Client: The target is Protein NATD1, with this sequence: MAHAALPSALEQSGPIRVEHDRQRRQFSVRLNGCHDRAVLLYEYVGKRIVDLQHTEVPDAYRGRGIAKHLAKAALDFVVEEDLKAHLTCWYIQKYVKENPLPQYLERLQP

The starting minibinder is: QTREELLADVRFMLEQYENQPMPGQDTRIAIHRRMIALLENGGTGEDFREVAASIDASKFGALKIMAEIIARALQ

Co-folded model of the target and the binder:
Amino acid sequence: MAHAALPSALEQSGPIRVEHDRQRRQFSVRLNGCHDRAVLLYEYVGKRIVDLQHTEVPDAYRGRGIAKHLAKAALDFVVEEDLKAHLTCWYIQKYVKENPLPQYLERLQP
Amino acid sequence: QTREELLADVRFMLEQYENQPMPGQDTRIAIHRRMIALLENGGTGEDFREVAASIDASKFGALKIMAEIIARALQ
């Protein structure tokens, strides 16, 4: 039986942990305990405005809720830091439509 | 966002790029200065849509987004 792209992550339990690197302006989840990462990238486009630009989850790790954790972490950051967010990333646009929390919606930069 | 608030934001972002050089630095500075000049001299949303259209998103995507935000705010 072929085990295409089921890495040892099936043997890992515990919550998905999102790391926030403010200098690289990225959120990430370490995968397989090594160099693989899922990421969400953002940039400042004003003093209090960020653009949430790109979400990438390696194919082998799709379907496990990783992108949802990344999007939530990024939007929670926007709320916590009292920022506005422009949403370039299609996935984050979708996430907000599916999770239209008032604190997210009021901070969207048109 | 008022014109004064937009101007303050662009000036702040210019200061950040001046303090943290990046590839294409001369272009980044020139774009910021162009936007500042437009904001100071009655530039319109249409002027900023033109600025955004001239920006290569693969290299200067954040600046393109900044110009688009200003364009919408001035409509």
């Amino acid at each position: 039986m072929a085990h295409a792209a089921l890495p040892s992550a099936l043997e890992q339990s515990g919550p998905i942990r999102v790391e926030h690197d403010r200098q690289r302006r990225q959120f990430s989840v370490r995968l397989n305990g090594c160099h693989d990462r899922a990421v969400l990238l953002y940039e400042y486009v004003g003093k209090r405005i960020v653009d949430l630009q790109h979400t990438e989850v390696p194919d082998a790790y799709r379907g496990r809720g990783i992108a949802k954790h990344l999007a939530k972490a990024a939007l929670d950051f926007v709320v916590e830091e009292d920022l506005k967010a422009h949403l370039t990333c299609w996935y984050i646009q979708k996430y907000v439509k599916e999770n239209p929390l008032p604190q997210y919606l009021e901070r969207l930069q048109p | 966002q008022t014109r004064e608030e937009l101007l303050a934001d662009v000036r702040f972002m210019l200061e950040q790029y001046e303090n943290q050089p990046m590839p294409g630095q001369d272009t980044r500075i020139a774009i910021h200065r162009r936007m500042i000049a437009l904001l100071e001299n009655g530039g319109t949303g249409e002027d900023f849509r033109e600025v955004a259209a001239s920006i290569d998103a693969s290299k200067f995507g954040a600046l393109k987004i900044m110009a688009e935000i200003i364009a919408r705010a001035l409509q």

Consultant: Every complex here is modeled and every binding outcome predicted, with nothing measured.

Client: What does I69Y, in the binder's helix 4, do?

Consultant: It is predicted to be strongly deleterious. I69 rests against target I49 and Q109, whereas the tyrosine candidate has no reliable placement on the target. The ring may be too bulky there. The starting design remains the incumbent, our best so far.

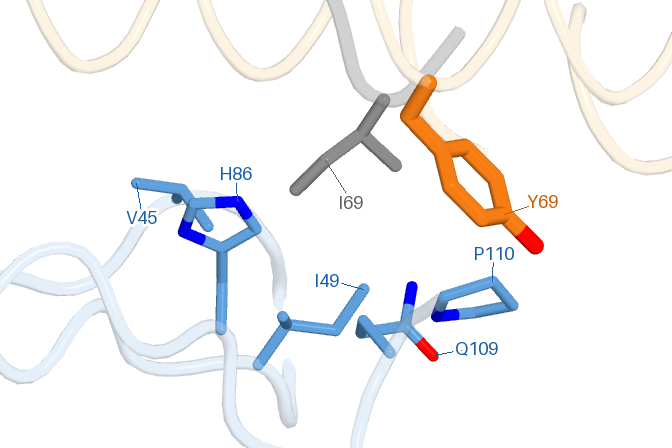
I69Y is shown with the old side chain gray, the new one orange, and target V45, I49, H86, Q109 and P110 blue. These views use one predicted model apiece and draw its polar contacts as dashes; the text goes by what most predictions agree on, which may be fewer bonds.

Client: And R72E, further along that helix?

Consultant: That is a predicted loss. R72 hydrogen-bonds to the backbone of target P110, and with glutamate the docking becomes uncertain. Glutamate cannot donate that bond, and its negative charge may be unwelcome at the target's C-terminus.

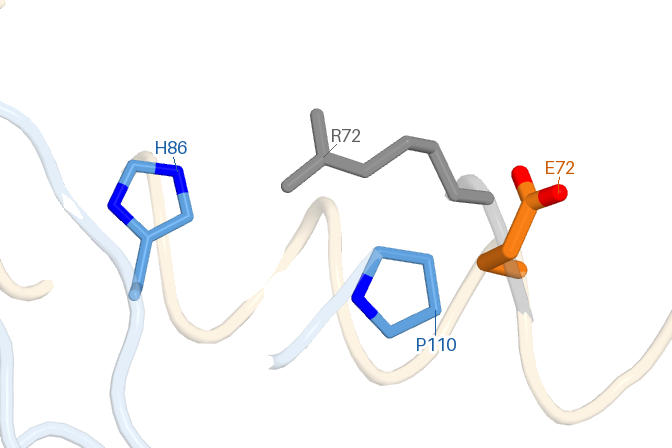
R72E is shown beside target H86 and P110.

Client: What about M13I, in helix 1?

Consultant: It is predicted to be beneficial and becomes the incumbent. Methionine touches target Y44 and G46, while isoleucine touches V45 and G46. Binder I69 also reaches V45, so better coverage of that nonpolar side chain may explain the gain.

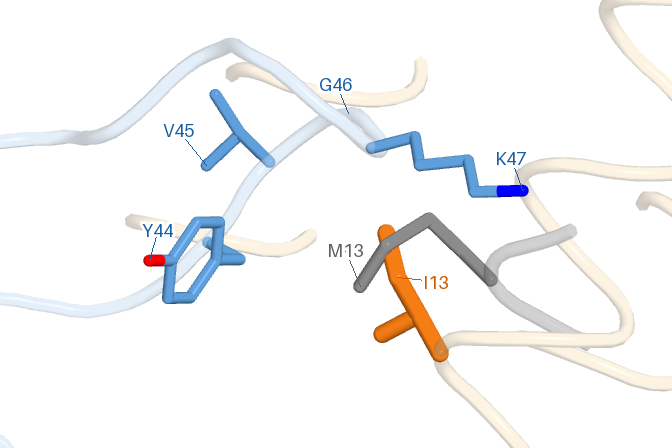
M13I is shown against target Y44, V45, G46 and K47.

Client: With I13 in place, how does Q16Y in the same helix fare?

Consultant: It is predicted to diminish binding. Q16 has no lasting target contact, and tyrosine lies against target R25 and hydrogen-bonds to it. However, binder R28 loses its salt bridge to target E43, which may cost more than the ring adds.

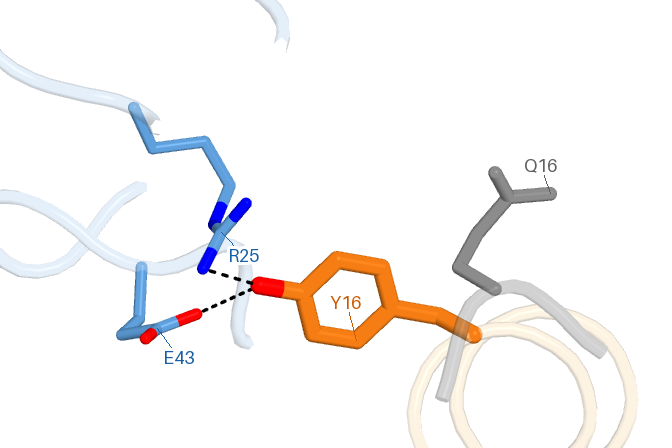
Q16Y is shown with target R25 and E43.

Client: Suppose helix 1 takes D9Y instead?

Consultant: A large predicted loss follows. In the incumbent, D9 sits against target K47, but the tyrosine candidate finds no convincing bound arrangement. A short acidic side chain plausibly suits that lysine-bearing loop better than a large ring.

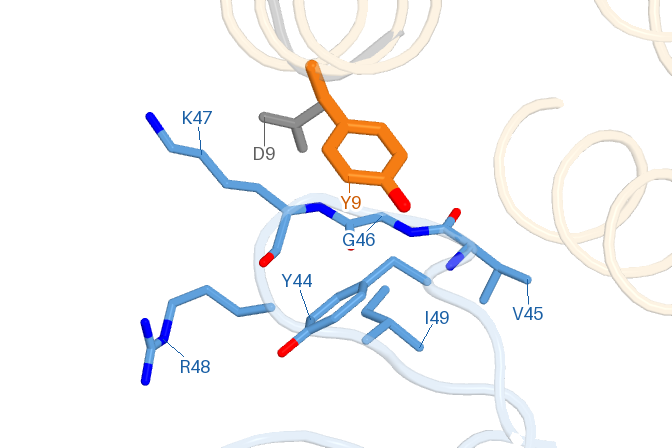
D9Y is laid onto the earlier design's pose, near target residues Y44 through I49.

Client: What happens with Q20R, in the loop after helix 1?

Consultant: The swap is predicted to be neutral, so the incumbent stays. Glutamine's hydrogen bond to target Q23 gives way to a salt bridge with target E43, close to the like charge of target R25. Binder Y17 and R28 lose their own bonds to E43, so the changes may simply cancel.

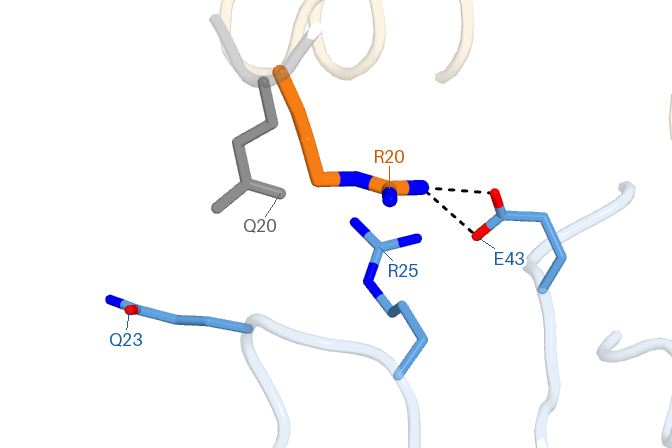
Q20R is shown with target Q23, R25 and E43.

Client: How about D9E/M66L, in helices 1 and 4?

Consultant: Together they are predicted to diminish binding sharply. E9 only grazes target G46 and K47, and L66 keeps little of methionine's contact with target V45. Binder I69 also loses target I49 and Q109, and binder R72 its bond to P110. Both swaps look conservative, and neither can be blamed separately.

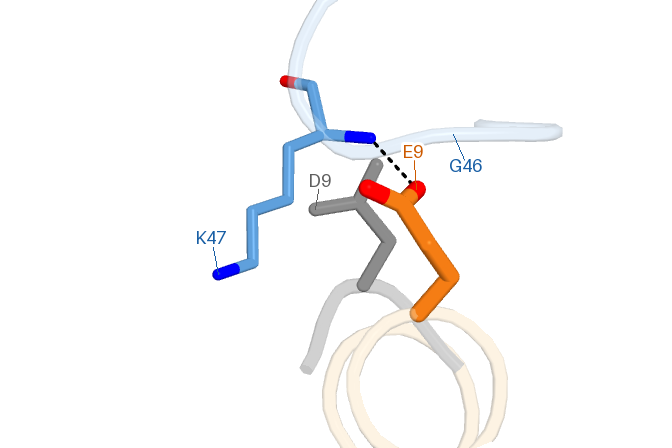
D9E is shown beside target G46 and K47.

Client: And R28K/I69M, in helices 2 and 4?

Consultant: This pair is a large predicted loss. R28's salt bridge with target E43 is replaced by a lysine near the positive target R25. M69 keeps target V45 and I49 but misses Q109, and binder R72 releases target P110. Charge repulsion, a loosened helix 4 or both could be responsible.

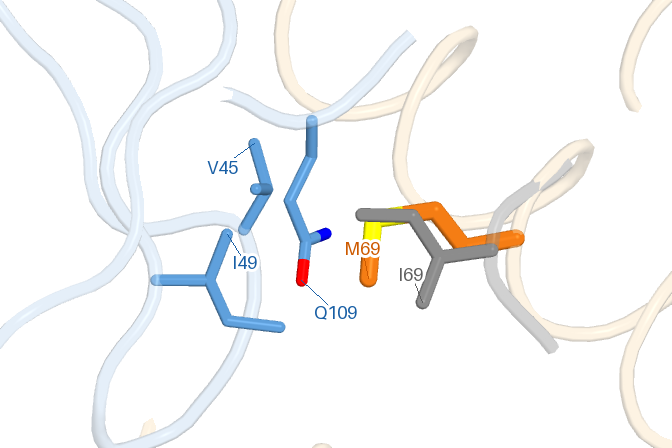
I69M is shown with target V45, I49 and Q109.

Client: What does the binder loop swap M22K do?

Consultant: Predicted binding is essentially unchanged, and the swap is not kept. Methionine only brushes target R25 and E43. Lysine forms a salt bridge with E43 but sits near R25, while binder R28 loses its bridge. It looks like one partner for E43 replacing another.

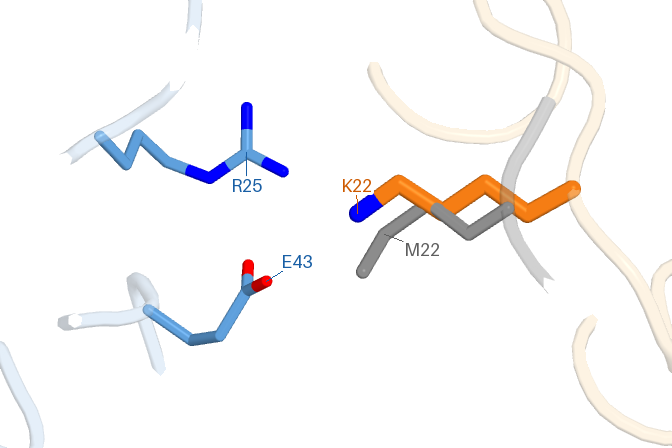
M22K is shown near target R25 and E43.

Client: What about F12L/A62V, in helices 1 and 4?

Consultant: That candidate is predicted to be highly deleterious. In the incumbent, F12 lightly touches target K47 and A62 nestles against target E43. With both swapped, no dependable complex emerges. Valine may crowd a tight spot, or the ring may matter more than its light contact suggests.

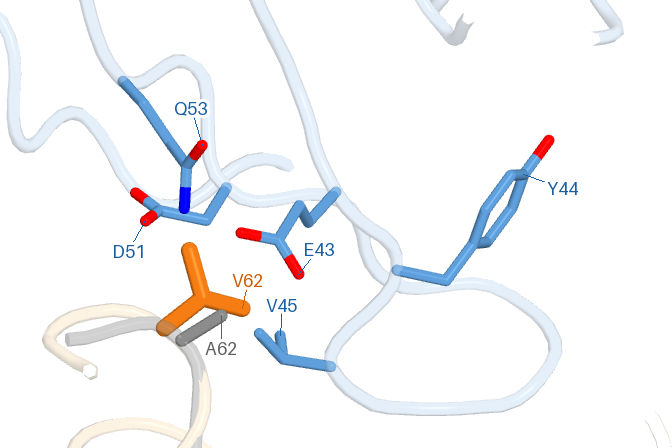
A62V is laid onto the earlier design's pose, with target E43, Y44, V45, D51 and Q53.

Client: How does I13M/M22K do, restoring helix 1's methionine alongside the loop lysine?

Consultant: It is predicted to boost binding, and both swaps enter the incumbent. M13 spans target Y44, V45 and G46, where isoleucine reaches only the latter two. K22 again bridges to target E43 near R25. Binder Y17 and R28 lose E43, and binder D9 loses target K47. Given the earlier preference for isoleucine and the neutral lysine, these swaps seem to depend on each other, though the contacts don't show why.

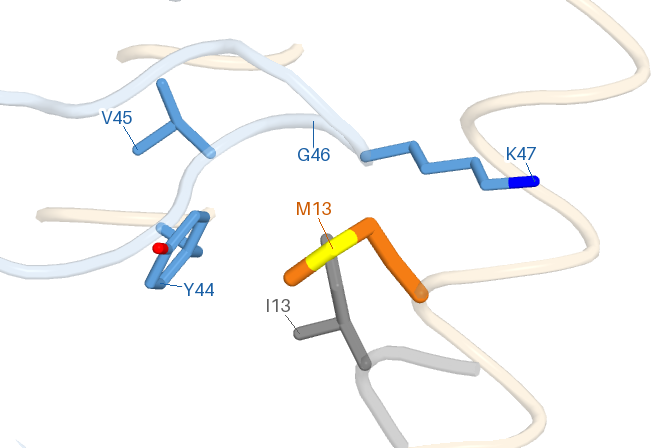
I13M is shown against target Y44, V45, G46 and K47.

Client: What does Q16Y do on this incumbent?

Consultant: It gives a predicted loss and is set aside. Where glutamine has no regular partner, tyrosine hydrogen-bonds to target R25, and binder A62 gains contact with target E43. Those added contacts leave the loss unexplained.

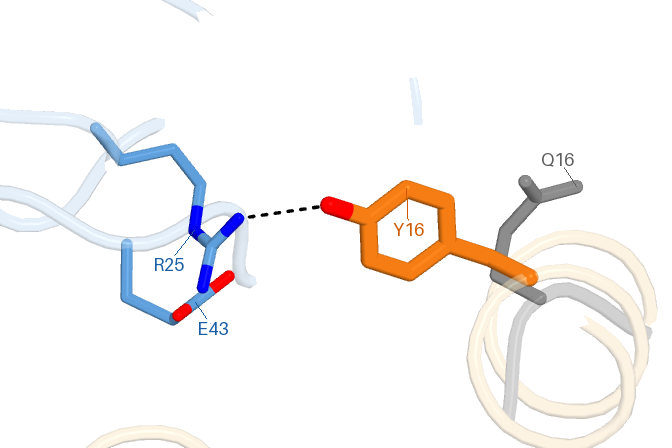
Q16Y is shown beside target R25 and E43.

Client: And Q16Y/Q20R/M66Q, spanning helix 1, the loop and helix 4?

Consultant: The combination is a predicted gain, and all three swaps carry forward. Y16 skims target R25 and Y44, position 20 has no persistent contact before or after, and Q66 lies against target V45 as methionine does. Elsewhere, binder D9 bonds to the backbone of target K47, and binder A62 and I69 pick up target E43 and I49, while binder M13 loses V45. Since Q16Y alone is unfavorable, one or both companions presumably matter, perhaps by reseating the interface.

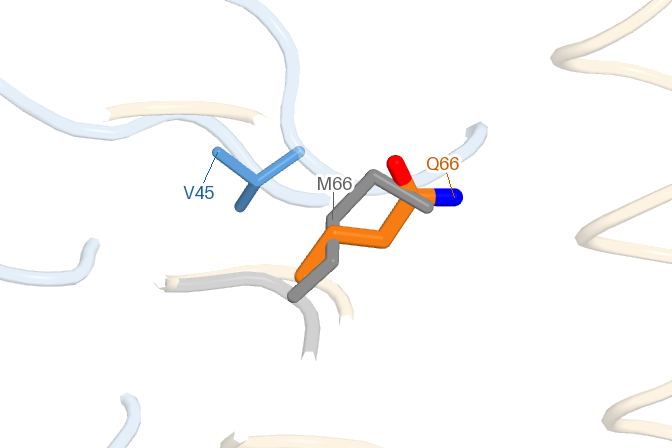
M66Q is shown next to target V45.

Client: What about H32A, in helix 2?

Consultant: It is predicted to be beneficial, giving a new incumbent. Neither histidine nor alanine holds a contact with the target, but the binder shifts position. Binder F12 gains target Y44 and G46, and binder M13 trades Y44 for V45. Binder K22 moves away from target R25, while binder I69 loses target I49. The benefit is probably indirect, through a better seated helix 1 or less charge repulsion.

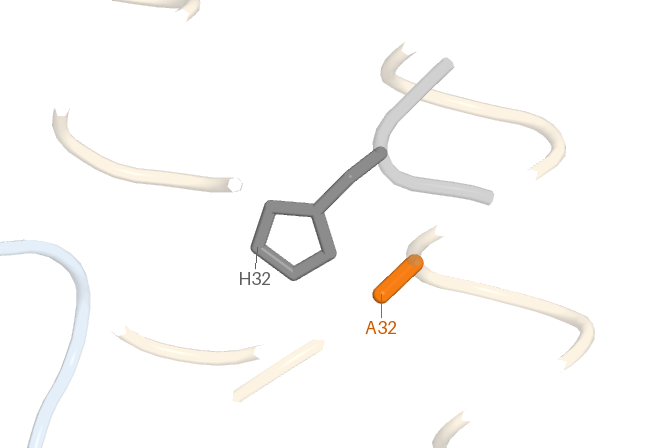
H32A is shown with no target residue near enough to draw.

Client: From there, how does D9Q in helix 1 fare?

Consultant: The predicted loss is large. D9 now touches target G46 and hydrogen-bonds to the K47 backbone, and with glutamine the binder has no trustworthy placement. Alongside the tyrosine and glutamate candidates, this suggests that aspartate's short reach matters, perhaps together with its charge.

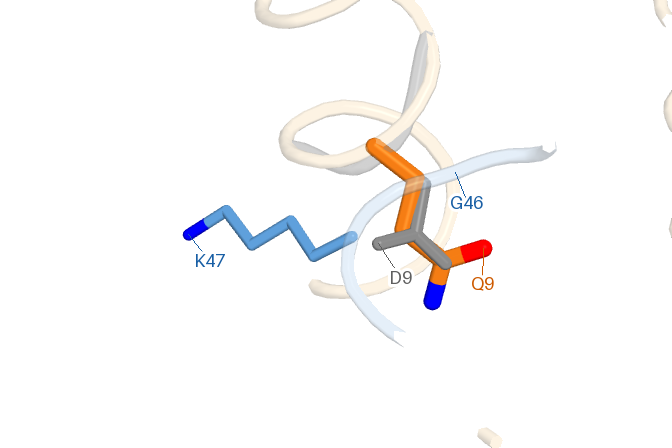
D9Q is laid onto the earlier design's pose, beside target G46 and K47.

Client: And I65V, in helix 4?

Consultant: It is predicted to be deleterious. Isoleucine meets target V45, D51 and H86, while the shorter valine misses D51. Binder I69 and R72 regain target Q109 and P110, but binder M13 and Q66 lose their hold on target G46, and binder R20 leaves target R24. Removing a methyl group may underfill this spot and tilt the binder.

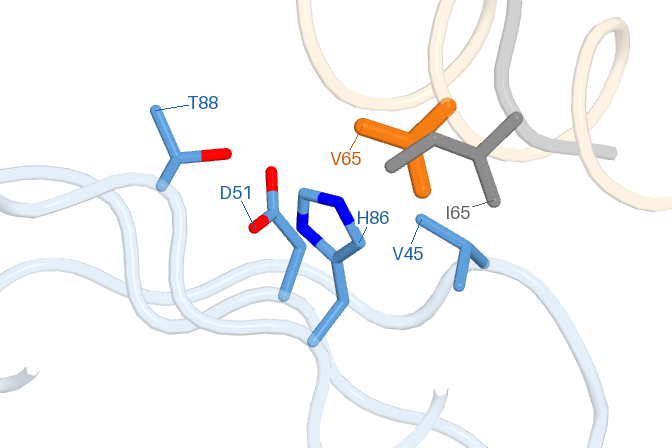
I65V is shown with target V45, D51, H86 and T88.

Client: What comes of A8G/R20N/I65F, in helix 1, the loop and helix 4?

Consultant: The set is predicted to be neutral, so the incumbent stands. Position 8 stays at the fringe of target K47. N20 hydrogen-bonds to target Q23, giving up arginine's contact with target R24 and the like-charge pairing there. F65 keeps target V45 and H86, loses D51, and adds I49, Q109 and P110. A ring seems to fit, though opposing effects could be hidden.

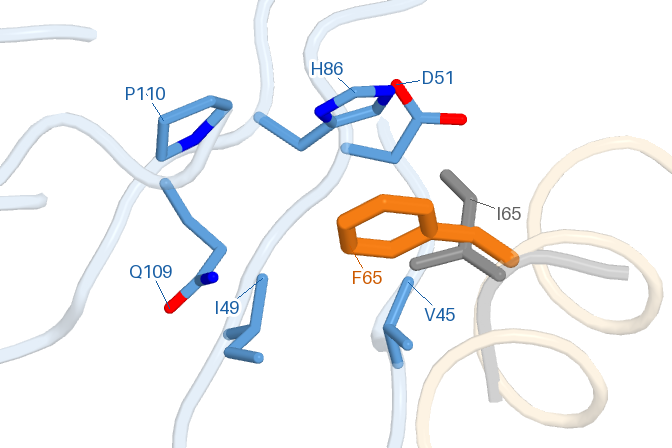
I65F is shown among target V45, I49, D51, H86, Q109 and P110.

Client: How about A8S alone, in helix 1?

Consultant: There is no appreciable predicted change, and alanine stays. Serine turns a glancing contact with target K47 into a hydrogen bond. Such a bond may be worth little when water can satisfy both partners.

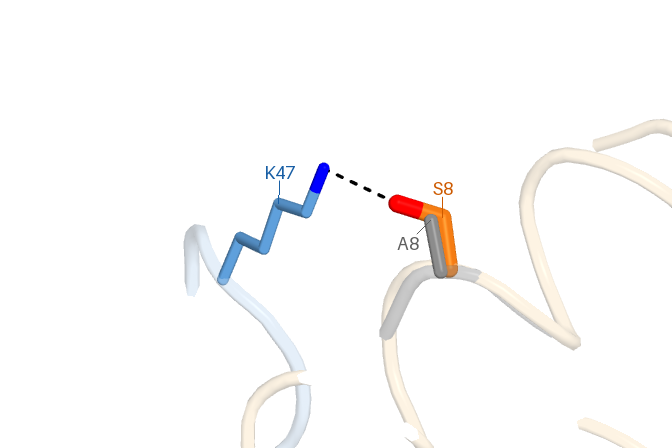
A8S is shown beside target K47.

Client: And F12Y, a turn along that helix?

Consultant: It is predicted to be neutral and is not adopted. Phenylalanine lies against target Y44, G46 and K47, and tyrosine retains Y44 and K47. The shared ring probably does the work, with little added by the hydroxyl.

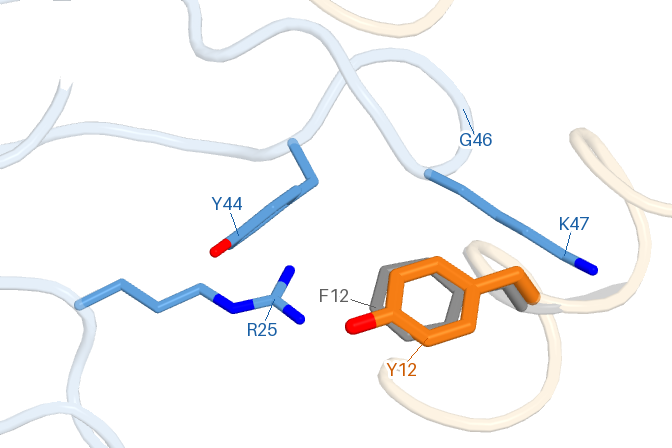
F12Y is shown with target R25, Y44, G46 and K47.

Client: Which design comes out best overall?

Consultant: It is the incumbent established by H32A, a large predicted gain over the start, with a confidently modeled interface. It carries Q16Y/Q20R/M22K/H32A/M66Q, with position 13 back at methionine.

Its sequence is: QTREELLADVRFMLEYYENRPKPGQDTRIAIARRMIALLENGGTGEDFREVAASIDASKFGALKIQAEIIARALQ

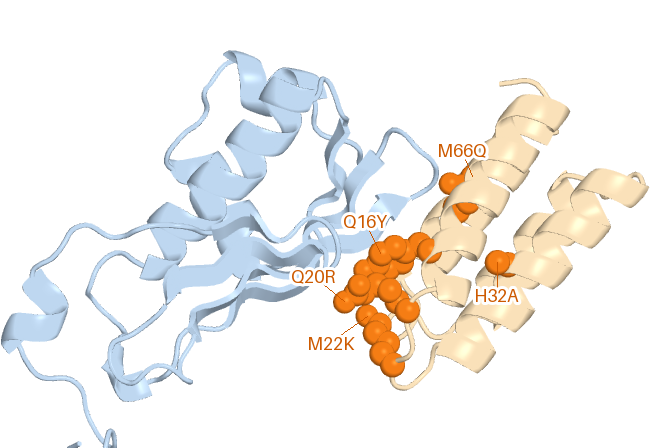
The whole final complex is shown with the target pale blue, the binder pale orange, and side chains that differ from the start as orange spheres.

Client: So what does this target want from a binder?

Consultant: The predictions favor close coverage of the target's strand and loop from E43 to K47 by binder helices 1 and 4. On helix 1, that means a short aspartate at 9 bonding to the target's K47 backbone, an aromatic ring at 12 against target Y44, and a nonpolar side chain at 13 over target V45 and G46. Whether methionine or isoleucine is preferred there depends on the rest of the design.

On helix 4, they favor keeping the small alanine at 62 beside target E43, although it is only changed as part of a pair, and a hydrophobe larger than valine at 65 against target V45 and H86. Glutamine at 66 can both touch V45 and bond to the target's G46 backbone. Binder Y16 and R20 extend the interface to target Q23, R24 and R25, but neither gives a predicted gain alone.

The predictions argue against longer side chains at binder position 9, tyrosine at 69 and charge reversal at 72. They give little reward for simply adding a hydrogen bond, or a positive charge that competes for target E43 beside R25. They favor judging each swap by how the whole binder settles, which even a position outside the interface, such as 32, can change.